# Design review: a minibinder against a bacterial pyrophosphokinase

The starting design is a helical minibinder of 82 residues, modelled with its third and fourth helices against 2-amino-4-hydroxy-6-hydroxymethyldihydropteridine pyrophosphokinase from a Rhodospirillaceae bacterium.

Target sequence: MIYVGIGSNLSSKGFSTPYQTVLSAIEHFPKFGLKVRKQSDLYESEPVPISSQPWFVNGVVEISSTKGASDILKTLHSIEDLFGRKRSALNAARTLDLDLLDYKGMIINDNPNLILPHPRINKRAFVILPLQNICPDWQSPLTKQKVSDLVTLLPEDQKIRKIDYW

Starting binder: RRRRRLRRRLARRVRRRLRRLARELPEKGLKESDVDEIIRLFENGEIALAQIPFAVAMRANFTNEDVRSLFSMVFDIYLEVQ

Predicted starting complex, target first:
Amino acid sequence: MIYVGIGSNLSSKGFSTPYQTVLSAIEHFPKFGLKVRKQSDLYESEPVPISSQPWFVNGVVEISSTKGASDILKTLHSIEDLFGRKRSALNAARTLDLDLLDYKGMIINDNPNLILPHPRINKRAFVILPLQNICPDWQSPLTKQKVSDLVTLLPEDQKIRKIDYW
Amino acid sequence: RRRRRLRRRLARRVRRRLRRLARELPEKGLKESDVDEIIRLFENGEIALAQIPFAVAMRANFTNEDVRSLFSMVFDIYLEVQ
Repeated sequence: MIYVGIGSNLSSKGFSTPYQTVLSAIEHFPKFGLKVRKQSDLYESEPVPISSQPWFVNGVVEISSTKGASDILKTLHSIEDLFGRKRSALNAARTLDLDLLDYKGMIINDNPNLILPHPRINKRAFVILPLQNICPDWQSPLTKQKVSDLVTLLPEDQKIRKIDYW
Repeated sequence: RRRRRLRRRLARRVRRRLRRLARELPEKGLKESDVDEIIRLFENGEIALAQIPFAVAMRANFTNEDVRSLFSMVFDIYLEVQ
């Protein structure tokens, strides 16, 4: 199973919202050889540090692909480039962020450009909650911690909520 | 340098397609002057390629389905000129 984290805190130019950015990216993953198998609910999270910027929208996607982990990462970076990257201090909000979280349970820790599982996965509510949403039985390949246990260990000061469309 | 040439090629192809769309679907209200402004923003680096569909939707009467079609168009053009 291959898991990708996705997030957006869209620029202040008024052309899109974080929801539309995340959804549009996921919808077009197949054009880049990333078959979408499952998509989590989306969550809103408070900027860190607290600011007047919009909250981040985050999710996790389970994909399948014939690509190796390095090629998937290159593909994710290409997609990020199409949506634009952080350009300046004034535009500190992320346009689109794609993270390779887990690639078939592999552990890679000797390549600074490709670390698997993603090194910050265990501490981030905006990753752990969506990941639990699509894979409740997920275990870290590295630590063997279950996602349900990771949820109980999340810092209490990370404000996050599931987005309801009703 | 290579990225600048790519951006110019993308700009030309996307401009051509959007101008065609403006002429073919006048009821949507997209003007060729709007297309030229949007493409100028893209060429100057002020918006990214995937922000073009949203910029069009802000200036014209495009439905969610139309915006999805615009995303398909820009991504197809990107993959063609790679």

Every structure and mutational effect described here comes from computational prediction, not from measurement.

On binder helix 3, Leu49 and Ala50 form backbone hydrogen bonds with target Leu82, while Phe54 and Met58 rest against target Phe15, a loop residue. On helix 4, Phe71, Phe75, Tyr78 and Leu79 cover a largely hydrophobic target patch around His28, Phe32, Leu82 and Phe83. Binder Arg68 and Asp76 form salt bridges with target Glu27 and Lys31, respectively.

Each mutant is built on and compared with the reference, meaning the best design so far.

## Helix 3 and the flanks of helix 4

A55L ranks worse than the starting design. Neither alanine nor leucine holds a steady target contact here, but binder Tyr78 loses its packing against target Phe32. The extra bulk may shift how the binder sits.

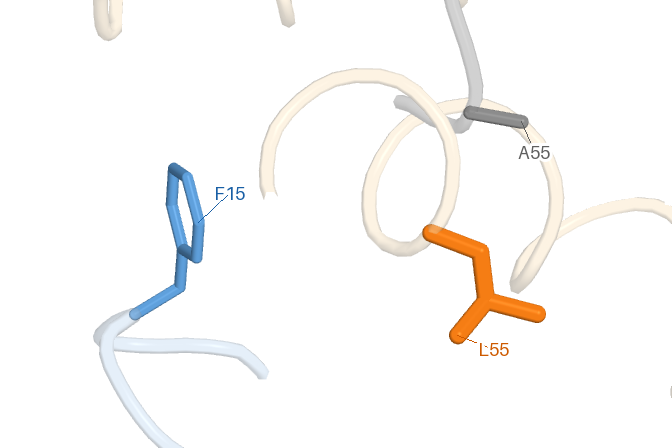
A55L beside target Phe15, with the old side chain in gray, the new one in orange and the target in blue. In every panel, a dashed line is a polar contact in that particular model; some don't hold up in repeat predictions, and the text doesn't count them.

Q51E is predicted to be neutral and is not kept. The glutamine only grazes target Leu10, Phe83 and Thr95, whereas the glutamate hydrogen-bonds to target Ser12. The cost of drawing a charge out of water may cancel that gain.

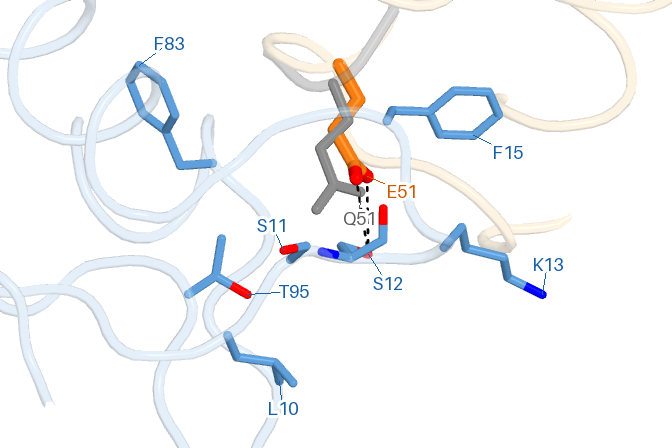
Q51E with target Leu10, Ser12, Phe83 and Thr95.

S72R/Y78F comes out far behind in the prediction. In the reference, binder Ser72 brushes target His28 and Lys31, and binder Tyr78 lies against target Phe32 and Leu82. The mutant cannot be placed reliably. An arginine near Lys31 could be repelled, but its effect is not separated from that of losing the tyrosine hydroxyl.

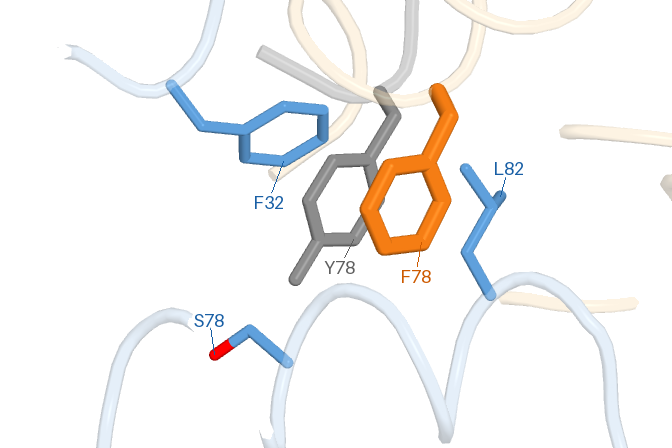
Y78F with target Phe32, Ser78 and Leu82.

M58V leaves predicted binding about the same, so methionine stays. Both side chains reach target Phe15, suggesting that this contact does not need methionine's length.

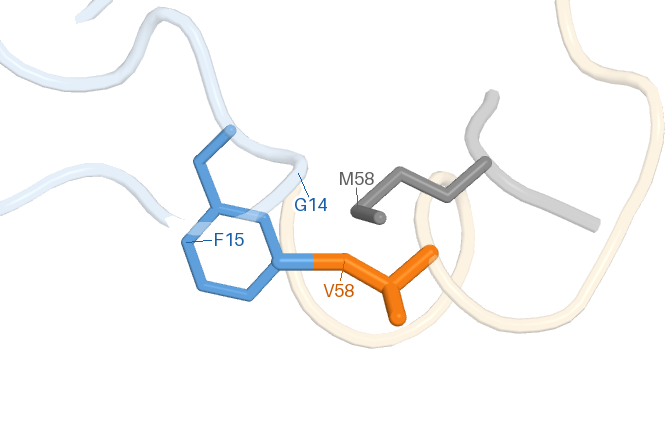
M58V beside target Gly14 and Phe15.

F54Y/A55L is computed to be unfavorable. Binder Phe54 normally sits against target Phe15, Ser16 and Gln20, but the mutant's placement is too uncertain to show what tyrosine does there. Since A55L already ranks worse alone, the added hydroxyl cannot be assigned the loss.

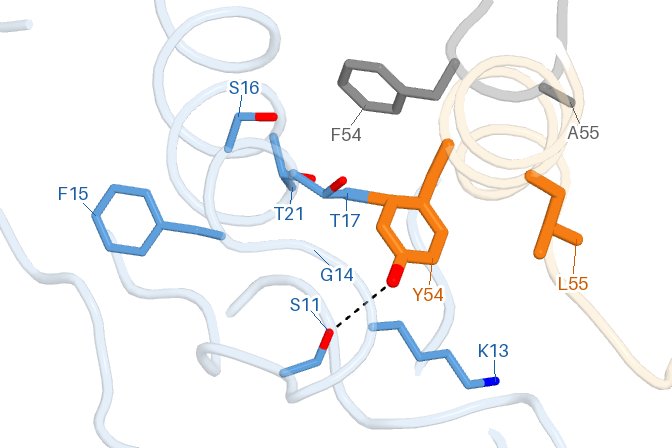
F54Y/A55L near target Lys13, Gly14, Phe15 and Ser16.

With L49F/F54Y, predicted binding is far weaker. No dependable binding mode emerges, so the fate of the backbone bond between binder Leu49 and target Leu82 is unknown. Either larger side chain could crowd the interface. Both Tyr54 mutants fall behind, although neither isolates that mutation.

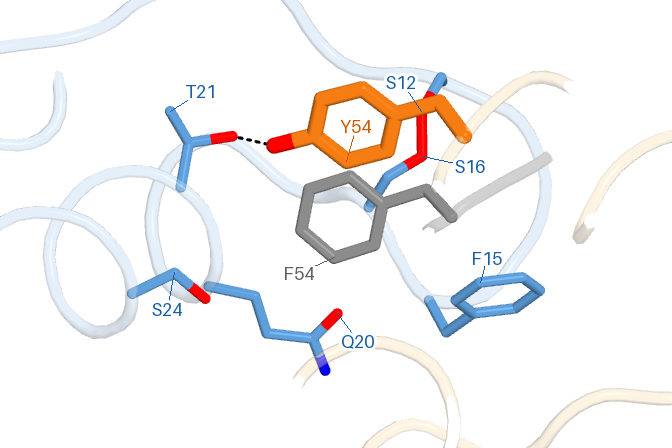
F54Y with target Phe15, Ser16, Gln20 and Ser24.

## The hydrophobic patch and target Lys31

R59L/L79N is predicted to be strongly deleterious. Binder Arg59 has no stable target contact, while Leu79 lies against target Lys31 and Phe32. The mutant's contacts cannot be trusted, but polar asparagine is plausibly a poor partner for an aromatic ring and the hydrocarbon stem of a lysine. R59L may also contribute.

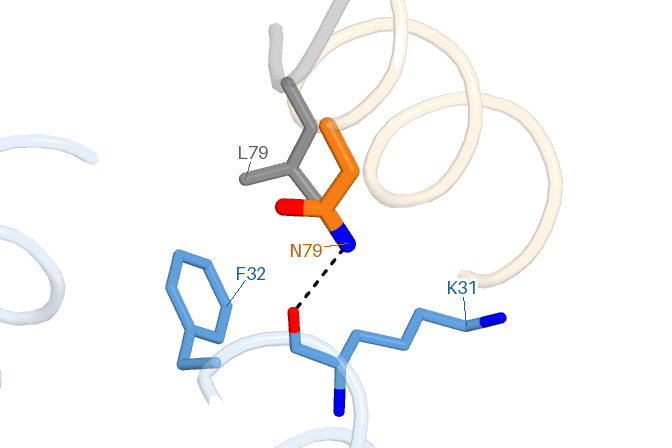
L79N beside target Lys31 and Phe32.

M58A/F75L comes out behind in the prediction. Binder Ala58 still touches target Phe15. At binder position 75, phenylalanine spans target His28, Phe32, Leu82 and Phe83, whereas leucine reaches only His28 and Lys31. New contacts from binder Ala50 to target Leu82 and binder Gln51 to target Ser12 apparently do not compensate. Reduced coverage of the patch is the likelier cause, though the mutations are not separated.

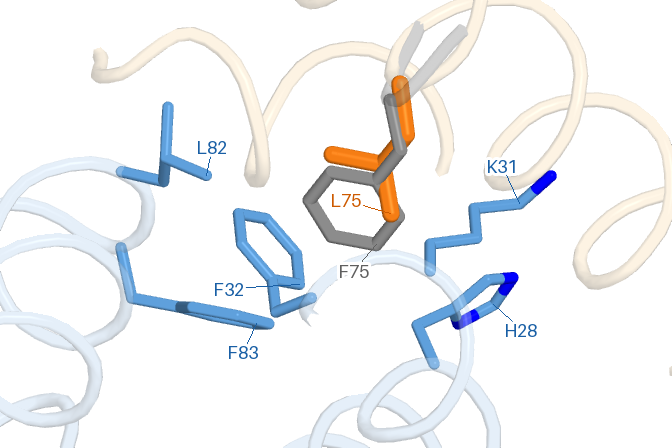
F75L among target His28, Lys31, Phe32, Leu82 and Phe83.

A50I/S72Y ranks far worse. Binder Ala50 nestles against target Phe83 while its backbone bonds to target Leu82, an arrangement that may leave no room for a branched side chain. Tyrosine is also much larger than the serine it replaces. Without a reliable model of the complex, crowding at either site remains a guess.

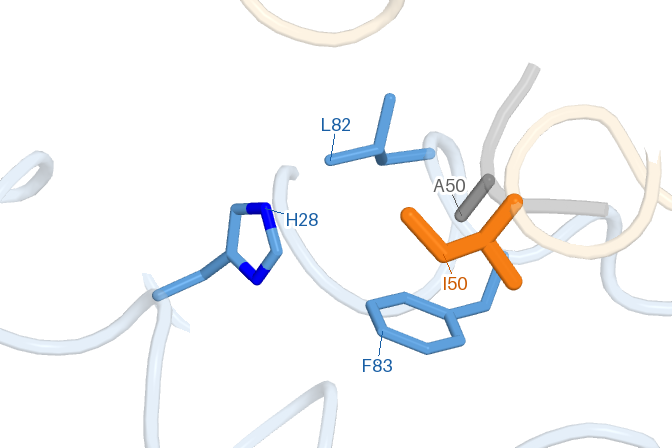
A50I with target His28, Leu82 and Phe83.

D76P, a single mutation, is computed to be highly unfavorable. It removes the carboxylate that pairs with target Lys31, and the binder no longer docks convincingly. Proline also lacks the backbone NH that a helix needs, so distortion of helix 4 may matter as much as the lost salt bridge.

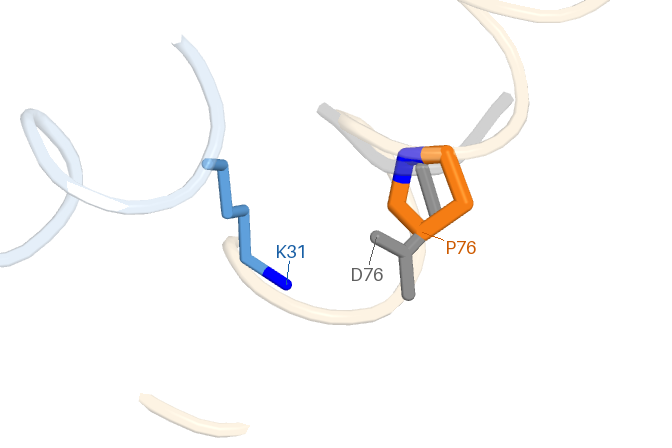
D76P near target Lys31, with the mutant overlaid on the reference's pose.

Predicted binding is much weaker for M58T/F75N. The reference uses these positions to contact target Phe15 and the hydrophobic patch, respectively, and the mutant's orientation is unresolved. Position 58 tolerates valine, which resembles threonine in shape, so suspicion falls mainly on replacing the Phe75 ring with a small polar amide.

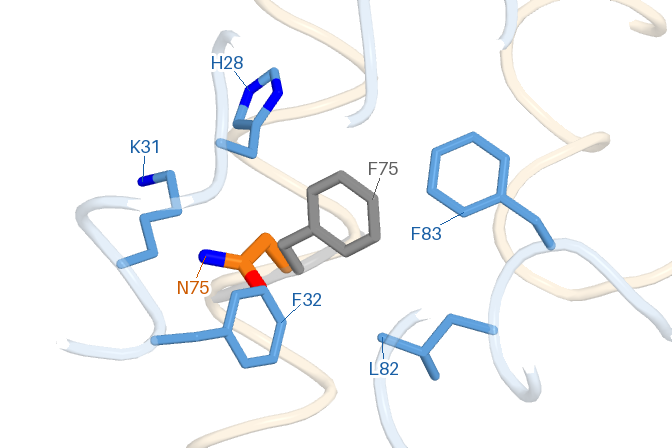
F75N overlaid on the reference's pose, with target His28, Lys31, Phe32, Leu82 and Phe83.

## The target loop from Ser12 to Ser16

M58K comes out ahead in the prediction and becomes the reference. Lysine leans on target Phe15 as methionine does, so the contacts alone do not explain the gain. Its hydrocarbon stem may preserve the packing while its charged tip favors solvent or the aromatic face, an option that methionine and valine lack.

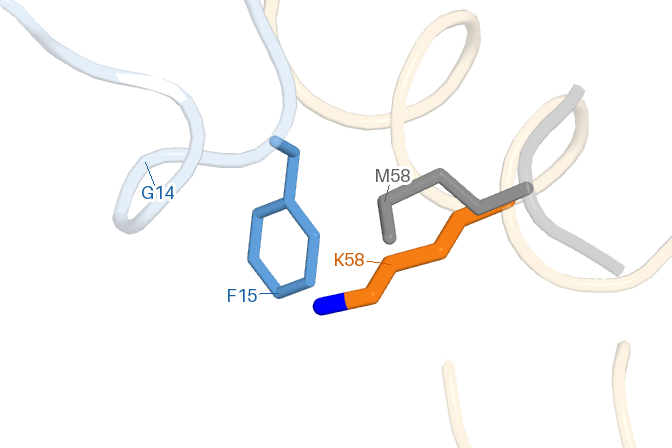
M58K beside target Gly14 and Phe15.

F54L/Y78F ranks worse than this new reference. Binder Leu54 keeps target Ser16 and Gln20 but loses Phe15, and binder Arg68 stops packing against target Glu27. Binder Phe78 retains the tyrosine's contacts with target Phe32 and Leu82. This points toward the missing ring at position 54, without clearing Y78F.

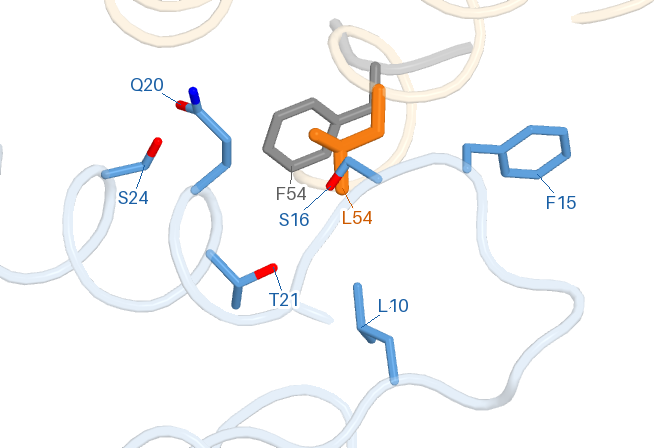
F54L with target Phe15, Ser16 and Gln20.

A48G/Q51E is predicted to be beneficial, and both mutations join Lys58 in the reference. Binder Gly48 trades alanine's packing against target Phe83 for light touches on Ser12, Leu82, Phe83 and Gly84. Binder Glu51 now lies against Phe83 and hydrogen-bonds to target Ser12, including its backbone. Binder Leu41 also reaches target Phe15, and binder Leu49 recovers the backbone bond to target Leu82 seen in the starting design.

Q51E alone is neutral in the starting background, so glycine may let the glutamate settle more closely. However, A48G is not tested alone, and Lys58 is now present too.

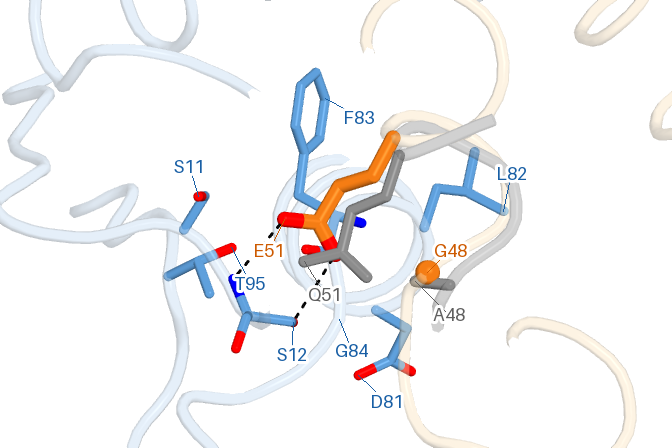
A48G/Q51E with target Ser12, Leu82, Phe83 and Gly84.

## Target His28 and the periphery

R59F/F71M ranks better and is carried into the reference. Binder position 59 has no lasting target contact with either side chain. Binder Phe71 touches target Ser24 and His28, whereas Met71 keeps only His28, and binder Arg68 loses its packing against target Glu27. These contacts do not account for the improvement, and neither mutation can be credited alone.

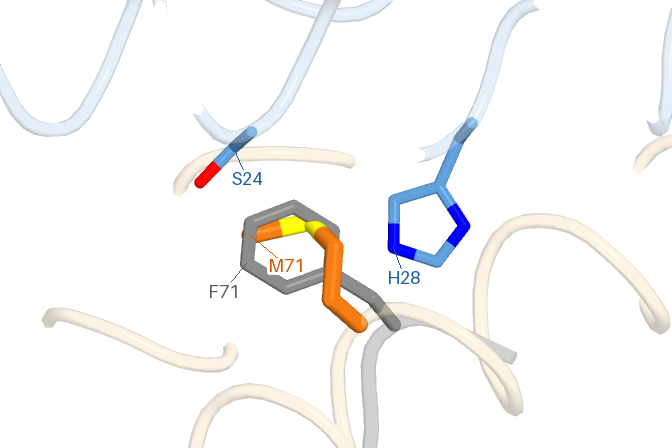
F71M beside target Ser24 and His28.

L21I/V81L is computed to be neutral and is not adopted. Neither binder position, in helices 1 and 4 respectively, engages the target steadily before or after. Binder Phe75 loses a contact with target Lys31 at no evident cost.

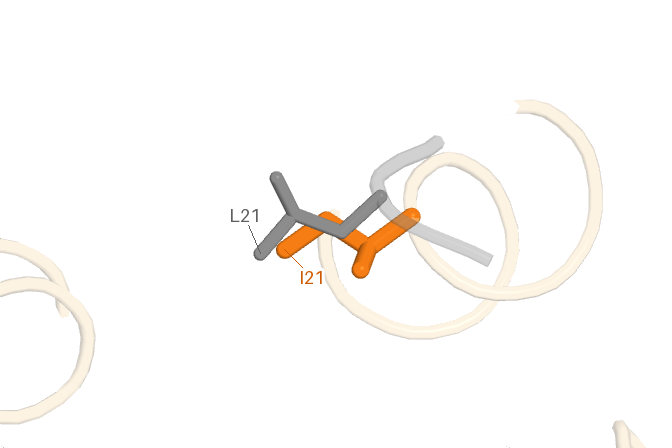
L21I, with no target residue near enough to be drawn.

## What the interface asks of a binder

The best design carries A48G/Q51E/M58K/R59F/F71M. It ranks far better than the start, and its interface is predicted with confidence.

Final binder: RRRRRLRRRLARRVRRRLRRLARELPEKGLKESDVDEIIRLFENGEIGLAEIPFAVAKFANFTNEDVRSLMSMVFDIYLEVQ

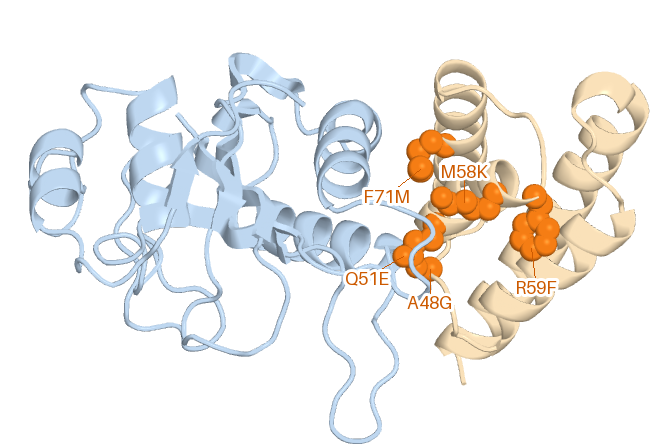
The whole final complex, with the target in pale blue, the binder in pale orange and side chains that differ from the start as orange spheres.

The predictions favor broad coverage of the target's hydrophobic patch. Binder Phe75 is central, with Tyr78 and Leu79 alongside it on target Phe32, while position 71 can be methionine. Binder Leu49 and a small Ala50 supply backbone bonds to target Leu82. At the edge, binder Arg68 and Asp76 complement the charges of target Glu27 and Lys31, and binder Ser72 hydrogen-bonds to that lysine.

Along the target loop, the favored binder has phenylalanine at 54 and lysine at 58 against target Phe15, with Gly48 accompanying a Glu51 that bonds to target Ser12. Binder Ile47 also lies along this loop, and binder Glu46 pairs with target Lys13.

The predictions argue most directly against leucine at binder position 55 and proline at 76. With less certainty, because the evidence comes from paired mutations, they also disfavor smaller or polar residues at 75 and 79, replacement of Phe54 or Tyr78, and added bulk at 49, 50 or 72.